# Designing a minibinder for archaeal 30S ribosomal protein S8

Target sequence: MVQIDIISNMMSAIRNAEAVRKREVIIYPSSKFAIQILKLLKQEGYIEDFQVINDGRGNKLRILLNGSINDCKAIKPRFPVSRDSIHEYVRQYLPSREIGILIISTSKGIKTHKECIEENIGGVLVAYVY

Starting binder: GDEDEWELEFLKQMLERMIRFAAERSRELYLVMRRLFRAVLRGEDLSEEDYEALRKFRGSPSAKRFQKLLKILARKMKKRRKKKQ

A model of the two together, with the target as the first chain:
Amino acid sequence: MVQIDIISNMMSAIRNAEAVRKREVIIYPSSKFAIQILKLLKQEGYIEDFQVINDGRGNKLRILLNGSINDCKAIKPRFPVSRDSIHEYVRQYLPSREIGILIISTSKGIKTHKECIEENIGGVLVAYVY
Amino acid sequence: GDEDEWELEFLKQMLERMIRFAAERSRELYLVMRRLFRAVLRGEDLSEEDYEALRKFRGSPSAKRFQKLLKILARKMKKRRKKKQ
């Protein structure tokens, strides 16, 4: 049975909410992985905040939007990337070298492509945002 | 080149979108964002004192993102003006 992809659903929900200028979007269920991505999005300024809502059924995530996202999408499959291969994905998914981020899952946590380059660390490609 | 023109227009659209969101949430932030954006569009070279108007909002992810994008736009517009001379 194909599992529900929490990250793909979250990124689609954010994309759709931003497209119609909603103030927030609520996703269910939450996961630790989704929370780590939201922390990165807030750090980078793409969302204003998020809240974990404990409702006894597997927590919801309330995401406060700020108009900073023009597009975002989970990338499937989750390609392994190295410091050297990141530039190909930047060219493929981002509008320019200076605009947007690739979200990469690494052994040291969820990081942007710039952080991966600076720290000389690879991981798996998860999503793009710009 | 043509790629530079596309990037400038895209940056303008991103900043305009952020200003529209601010208009519905914070009049004070909206007015600062709008003023700075219009100044950059007129070709003004903003100083750090001009960006200081955003300092009271520095805990805000949207203000932080707006300032980053605005600085990129300003730099690229200035660079393009010098190439045309």

All structures and outcomes here are computed predictions, not experimental measurements.

## Round 1: F10V+S62K

Problem: Suppose F10V+S62K is present. Is the binder predicted to bind the target more poorly?

Solution: Yes, more poorly, so the starting design remains the running best. In the binder's first helix, Phe10 rests against target Asn70, Pro95, Ile99 and Tyr130; the smaller valine reaches only Pro95 and Tyr130. In its fourth helix, lysine loses Ser62's hydrogen bond to target Glu48. Either loss could be responsible.

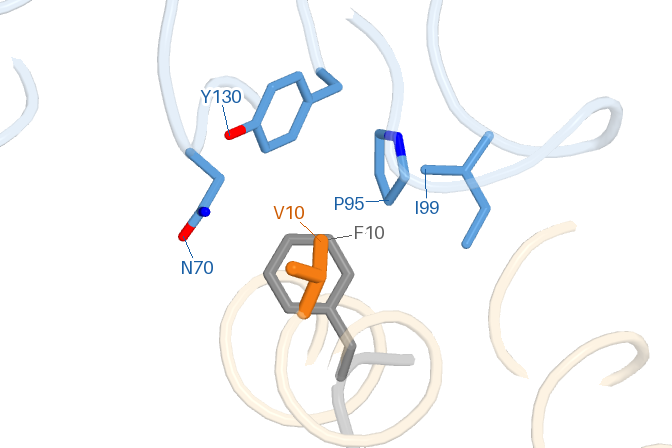
F10V near target Asn70, Pro95, Ile99 and Tyr130, with the old side chain gray, the new one orange and target residues blue. In every panel, a dashed line is a polar contact in that particular model; some don't hold up in repeat predictions, and the text doesn't count them.

## Round 2: M14K

Problem: How does M14K look for predicted binding?

Solution: Promising: predicted binding improves, and this becomes the running best. Met14, in the first helix, lies against target Ile99. Lysine instead hydrogen-bonds to target Asn70 and the Ser68 backbone, suggesting that this polar patch suits a long side chain with a donor at its tip. Binder Arg65 also gains a salt bridge with target Glu44.

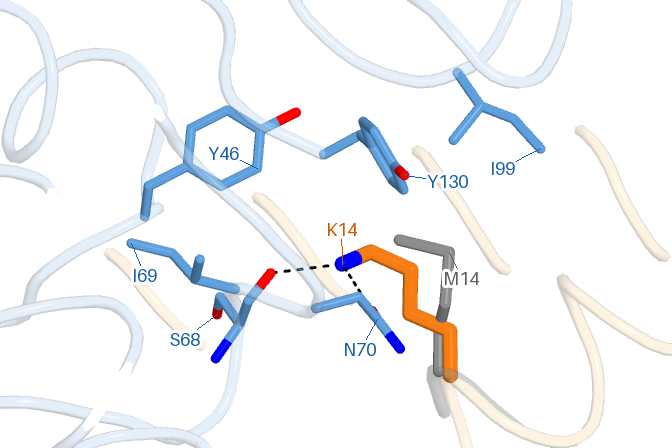
M14K near target Ser68, Asn70 and Ile99.

## Round 3: P61H+S62H

Problem: Comment on whether P61H+S62H is expected to favour or disfavour binding.

Solution: It strongly disfavours predicted binding and is dropped. In the fourth helix, Pro61 sits against target Gly45 and Glu48, while Ser62 hydrogen-bonds to Glu48 through both backbone and side chain. Two bulky rings may not fit here, but the variant cannot be placed reliably on the target.

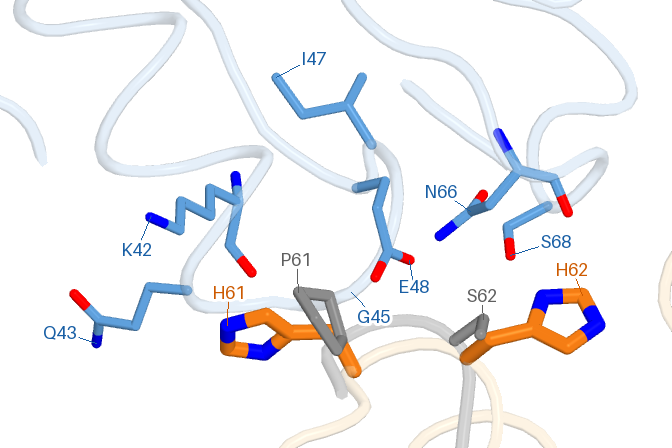
P61H+S62H near target Gly45, Glu48 and Asn66.

## Round 4: E3H+M18I

Problem: Does E3H+M18I improve predicted binding?

Solution: Yes, and both changes join the running best. In the first helix, Glu3 has no lasting contact, and histidine only grazes target Pro95. Ile18 lies against target Ser68 as methionine does, perhaps more firmly because it is less flexible. Binder Arg25 gains a salt bridge with target Glu48. Neither change can be credited alone.

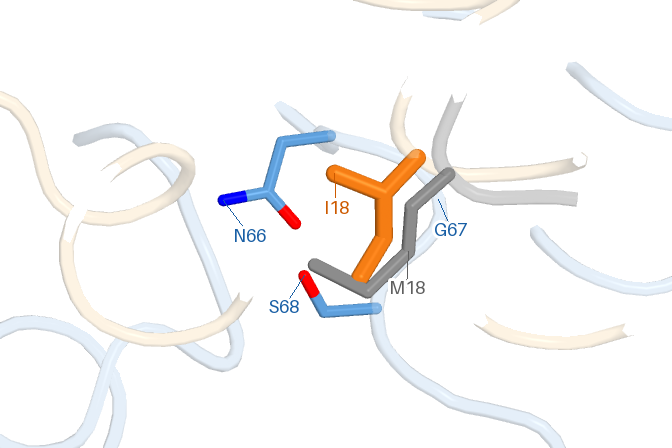
M18I near target Asn66, Gly67 and Ser68.

## Round 5: K12V

Problem: Does K12V give better predicted affinity than the running best has?

Solution: No, poorer predicted affinity, so Lys12 stays. Neither residue at this first-helix position steadily touches the target, and although binder Arg25 stops resting on target Glu48, the contacts offer no clear explanation. Valine's lower preference for helices may contribute.

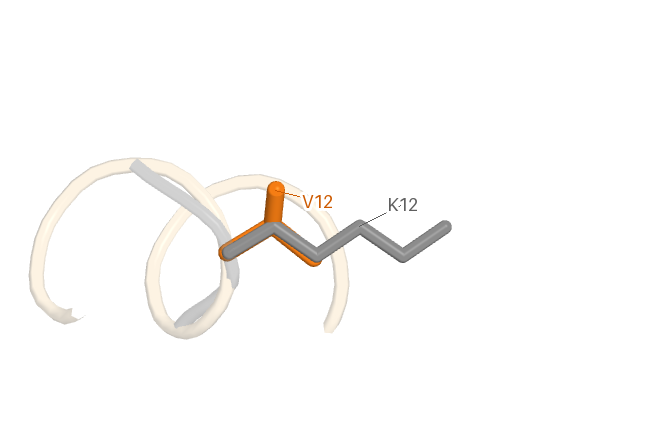
K12V, with no target residue close enough to draw.

## Round 6: H3A+I72N

Problem: Does H3A+I72N make the modelled binder stickier to the target?

Solution: No, it is predicted to be much less sticky, and is set aside. Alanine loses His3's faint contact with target Pro95. Ile72, in the fourth helix, leans on target Glu98, which polar asparagine hardly reaches. The salt bridge from binder Arg25 to target Glu48 also disappears, so the damage may spread beyond the changed sites.

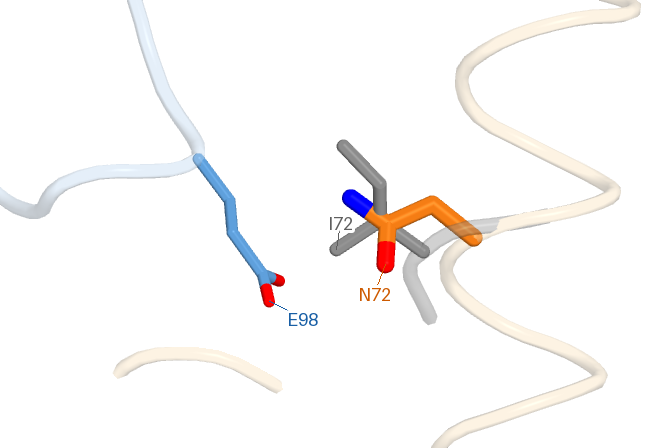
I72N near target Glu98.

## Round 7: S62L+K64Q

Problem: Suppose S62L+K64Q is present. Does predicted binding become poorer?

Solution: Yes, far poorer, and the running best stands. Glutamine preserves binder Lys64's hydrogen bond to the target Gln43 backbone, though not its charge. Leucine still touches target Asn66 but loses both of Ser62's bonds to Glu48. A greasy side chain beside that carboxylate is the likelier cause, although the pair leaves this open.

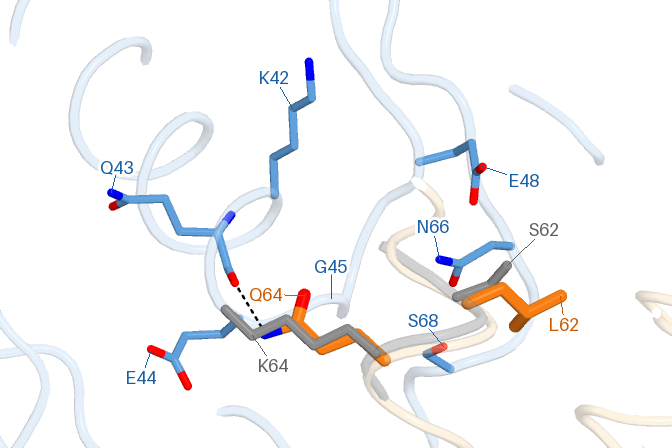
S62L+K64Q near target Gln43, Glu48 and Asn66.

## Round 8: K14Q+I72A

Problem: How does K14Q+I72A look for binding in the model?

Solution: Poor; predicted binding deteriorates, and neither change is kept. Glutamine bonds to the backbone of target Gly67 and Ser68 but loses Lys14's hydrogen bond to Asn70. Alanine appears too short to replace Ile72 against target Glu98. Both losses may matter.

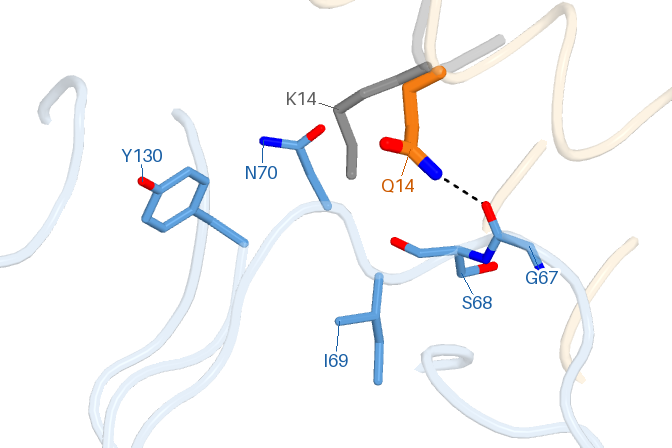
K14Q near target Gly67, Ser68 and Asn70.

## Round 9: F10M+R65E

Problem: Comment on whether F10M+R65E favours or disfavours predicted binding.

Solution: It heavily disfavours predicted binding and is discarded. Arg65, in the fourth helix, pairs with target Glu44, lies along Gly45 and hydrogen-bonds to Tyr46. Glutamate would put like charges together, while methionine removes Phe10's broad ring. These explanations are tentative, since no dependable bound arrangement emerges.

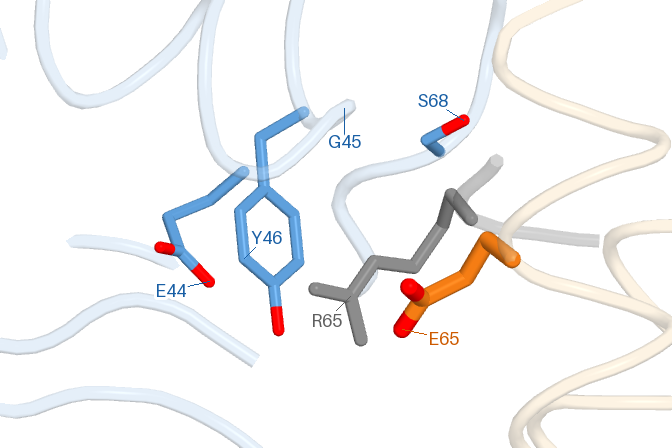
R65E near target Glu44, Gly45 and Tyr46.

## Round 10: F10Q+P61S

Problem: Does F10Q+P61S improve computed binding?

Solution: No, predicted binding is much worse, so the running best is unchanged. Polar residues replace two nonpolar rings: Phe10 against target Pro95, Ile99 and Tyr130, and Pro61 against target Gly45 and Glu48. Weaker packing is plausible, but the variant's position is too uncertain to describe new contacts.

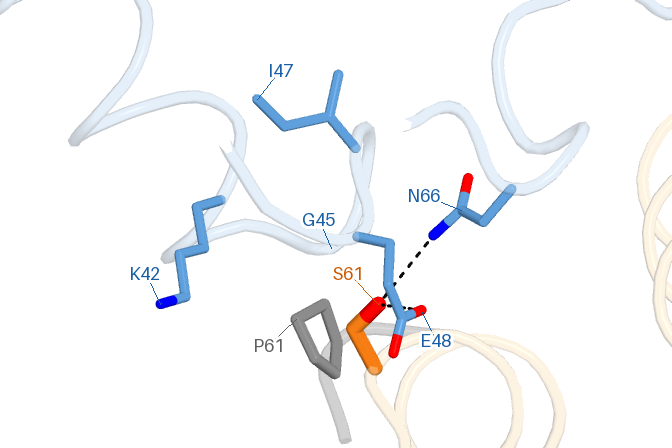
P61S near target Lys42, Gly45 and Glu48.

## Round 11: L8I+R20E

Problem: Does L8I+R20E give better expected affinity than the running best has?

Solution: Yes, better predicted affinity, and both first-helix changes carry forward. Binder Arg20 sits near the equally positive target Arg21; glutamate turns that likely repulsion into a salt bridge. Neither leucine nor isoleucine at position 8 makes steady contact. The charge reversal is the natural explanation, though it is not tested alone.

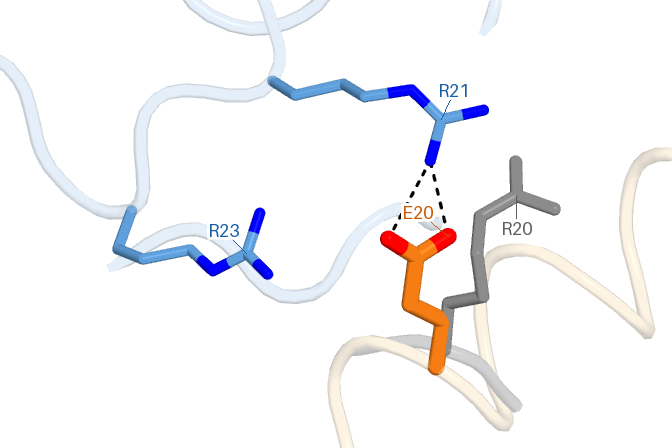
R20E near target Arg21 and Arg23.

## Round 12: P61G+I72V

Problem: Does P61G+I72V make the binder stickier in the prediction?

Solution: No, the modelled binder is less sticky, so both are dropped. Glycine offers a backbone hydrogen bond to target Glu48 but gives up Pro61's packing against Lys42, Gly45 and Glu48. Valine retains Ile72's contact with target Glu98. Losing proline's surface and rigidity may outweigh the new bond.

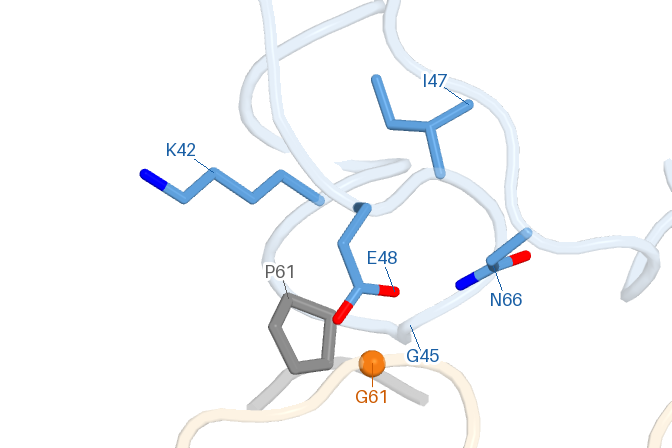
P61G near target Lys42, Gly45 and Glu48.

## Round 13: S62N+R65W

Problem: Suppose S62N+R65W is present. Is a poorer binder expected?

Solution: Yes, a much poorer one is predicted, and the running best holds. Asparagine enlarges Ser62 beside target Glu48, and tryptophan cannot reproduce Arg65's salt bridge with target Glu44. Crowding and lost charge are possible causes, but the model finds no trustworthy complex.

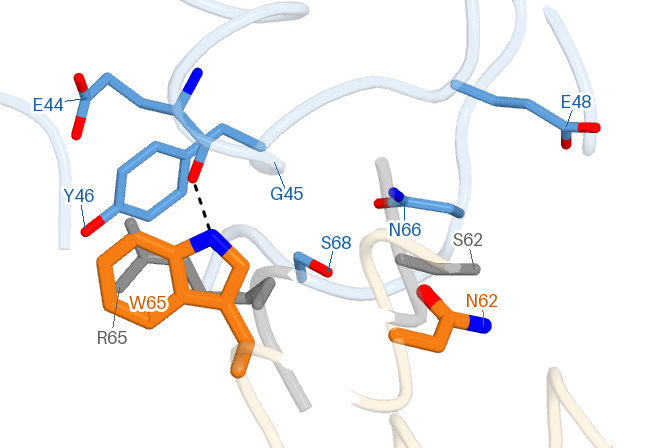
S62N+R65W near target Glu44, Tyr46 and Glu48.

## Round 14: F21K+S62A

Problem: How does F21K+S62A look for modelled binding?

Solution: Very poor; predicted binding falls sharply, and the pair is rejected. Phe21, in the first helix, spreads across target Arg21, Arg23, Leu65, Asn66 and Gly67. Lysine keeps the Asn66 contact and bonds to the Arg21 backbone, but brings positive charge near two arginines. Alanine keeps Ser62's backbone bond to target Glu48 but lacks the hydroxyl for the other.

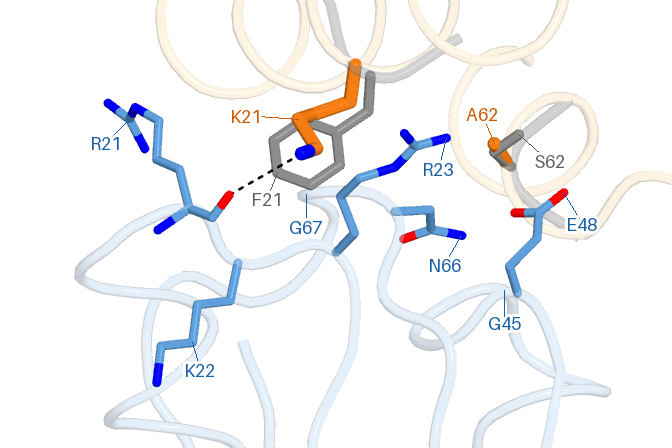
F21K+S62A near target Arg21, Arg23, Glu48 and Asn66.

## Round 15: E7V+R75E

Problem: Comment on whether E7V+R75E favours or disfavours computed binding.

Solution: It does neither: predicted binding is similar, and the running best stays. In the first helix, valine loses Glu7's hydrogen bond to target Ser96 and only brushes Ser96 and Ile99. In the fourth, glutamate loses Arg75's salt bridge with target Glu98. Both contacts seem dispensable, perhaps because binder Lys76 also serves Glu98.

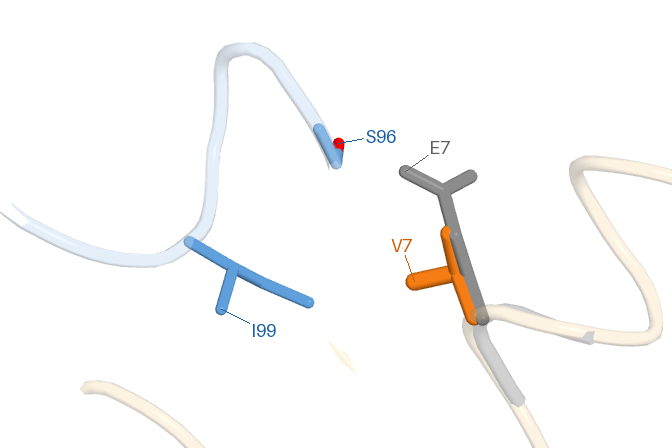
E7V near target Ser96 and Ile99.

## Round 16: I18T+S62R

Problem: Does I18T+S62R improve binding in the model?

Solution: No, it makes predicted binding far worse and is not kept. Threonine loses Ile18's contact with target Ser68 and scarcely meets Gly67. Arginine swaps Ser62's side-chain hydrogen bond for a salt bridge with target Glu48, while contacts from binder Arg17, Phe21 and Arg25 are lost. Its bulk may cost more than its charge earns.

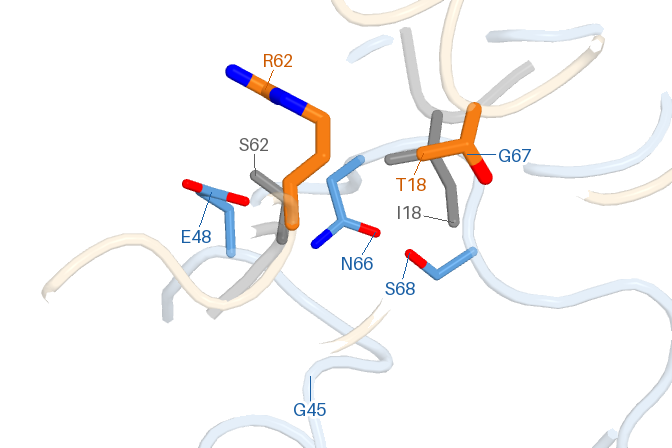
I18T+S62R near target Glu48, Gly67 and Ser68.

## Round 17: S62H

Problem: Does S62H give better predicted affinity than the running best has?

Solution: No, far poorer predicted affinity, so serine stays. Histidine loses both hydrogen bonds to target Glu48 and only skims Glu48, Asn66 and Ser68. Binder Ile18 and Phe21 lose contacts too. This single change, together with the alanine pair, suggests that the site needs both small size and a hydroxyl.

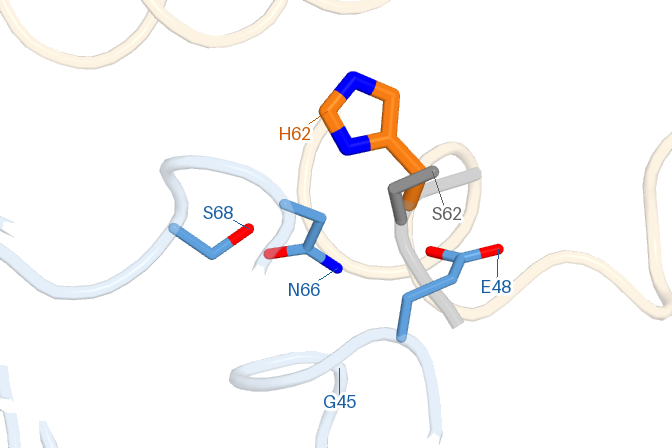
S62H near target Glu48, Asn66 and Ser68.

## Round 18: F21L

Problem: Is F21L expected to make the binder stickier?

Solution: No, much less sticky by prediction, and Phe21 is retained. Leucine touches target Arg23 and Asn66 but loses the ring's contacts with Arg21, Leu65 and Gly67. Hydrophobicity alone seems insufficient: this surface appears to want a broad, flat side chain.

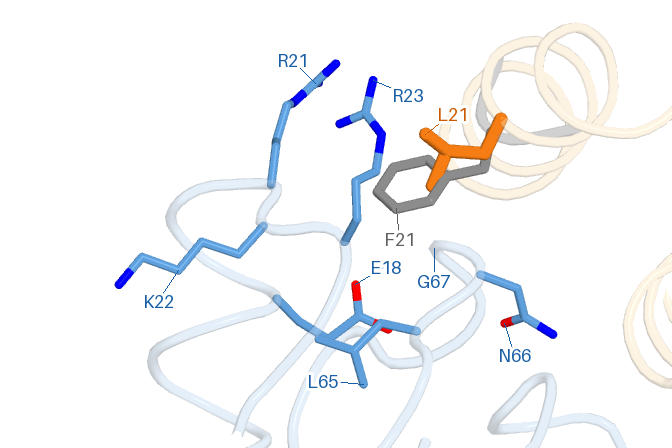
F21L near target Arg21, Arg23, Leu65, Asn66 and Gly67.

## Round 19: E24D+R75I

Problem: Suppose E24D+R75I is present. Does the modelled binder become poorer?

Solution: No, it is predicted to be about as good, and the running best stands. Aspartate, though shorter, preserves the first-helix salt bridge from Glu24 to target Arg23. Isoleucine loses Arg75's bridge to target Glu98, again suggesting that this pairing adds little.

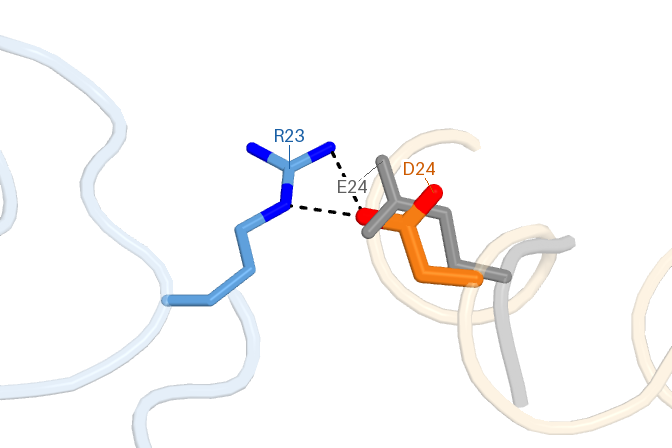
E24D near target Arg23.

## What the target wants from a binder

The best design comes from round 11 and carries E3H+L8I+M14K+M18I+R20E. It is predicted to bind far better than the starting design.

Final binder: GDHDEWEIEFLKQKLERIIEFAAERSRELYLVMRRLFRAVLRGEDLSEEDYEALRKFRGSPSAKRFQKLLKILARKMKKRRKKKQ

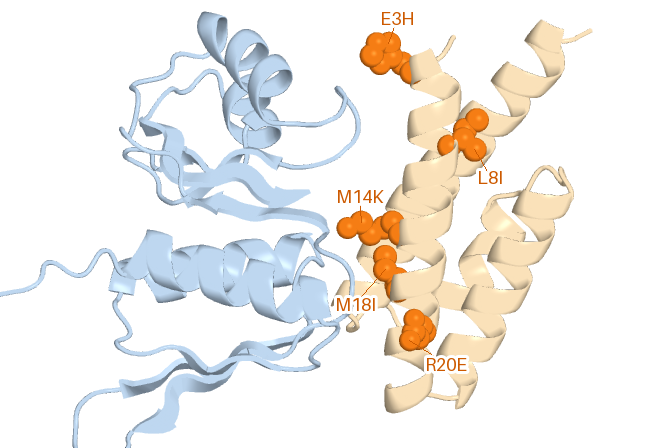
The final complex, with the target pale blue, the binder pale orange and side chains that differ from the start as orange spheres.

On the binder's first helix, the predictions favour an aromatic ring at 21 and lysine at 14, donating hydrogen bonds to target Ser68 and Asn70. Single changes support both. Paired changes also point to phenylalanine at 10, isoleucine at 18 and an acid at 20 facing target Arg21. Either acid appears to serve at 24, opposite target Arg23.

On the fourth helix, the predictions favour serine at 62, bonded to target Glu48; every variant replacing it fares worse. Proline at 61, arginine at 65 beside target Glu44 and isoleucine at 72 against target Glu98 also look worth keeping, although each is changed only in pairs. Positions 7 and 75 seem tolerant.

The predictions argue against bulk at 62, smaller or polar replacements for the two phenylalanines, and like charges facing each other. Even a position without steady contact needs care, as the predicted loss with K12V shows.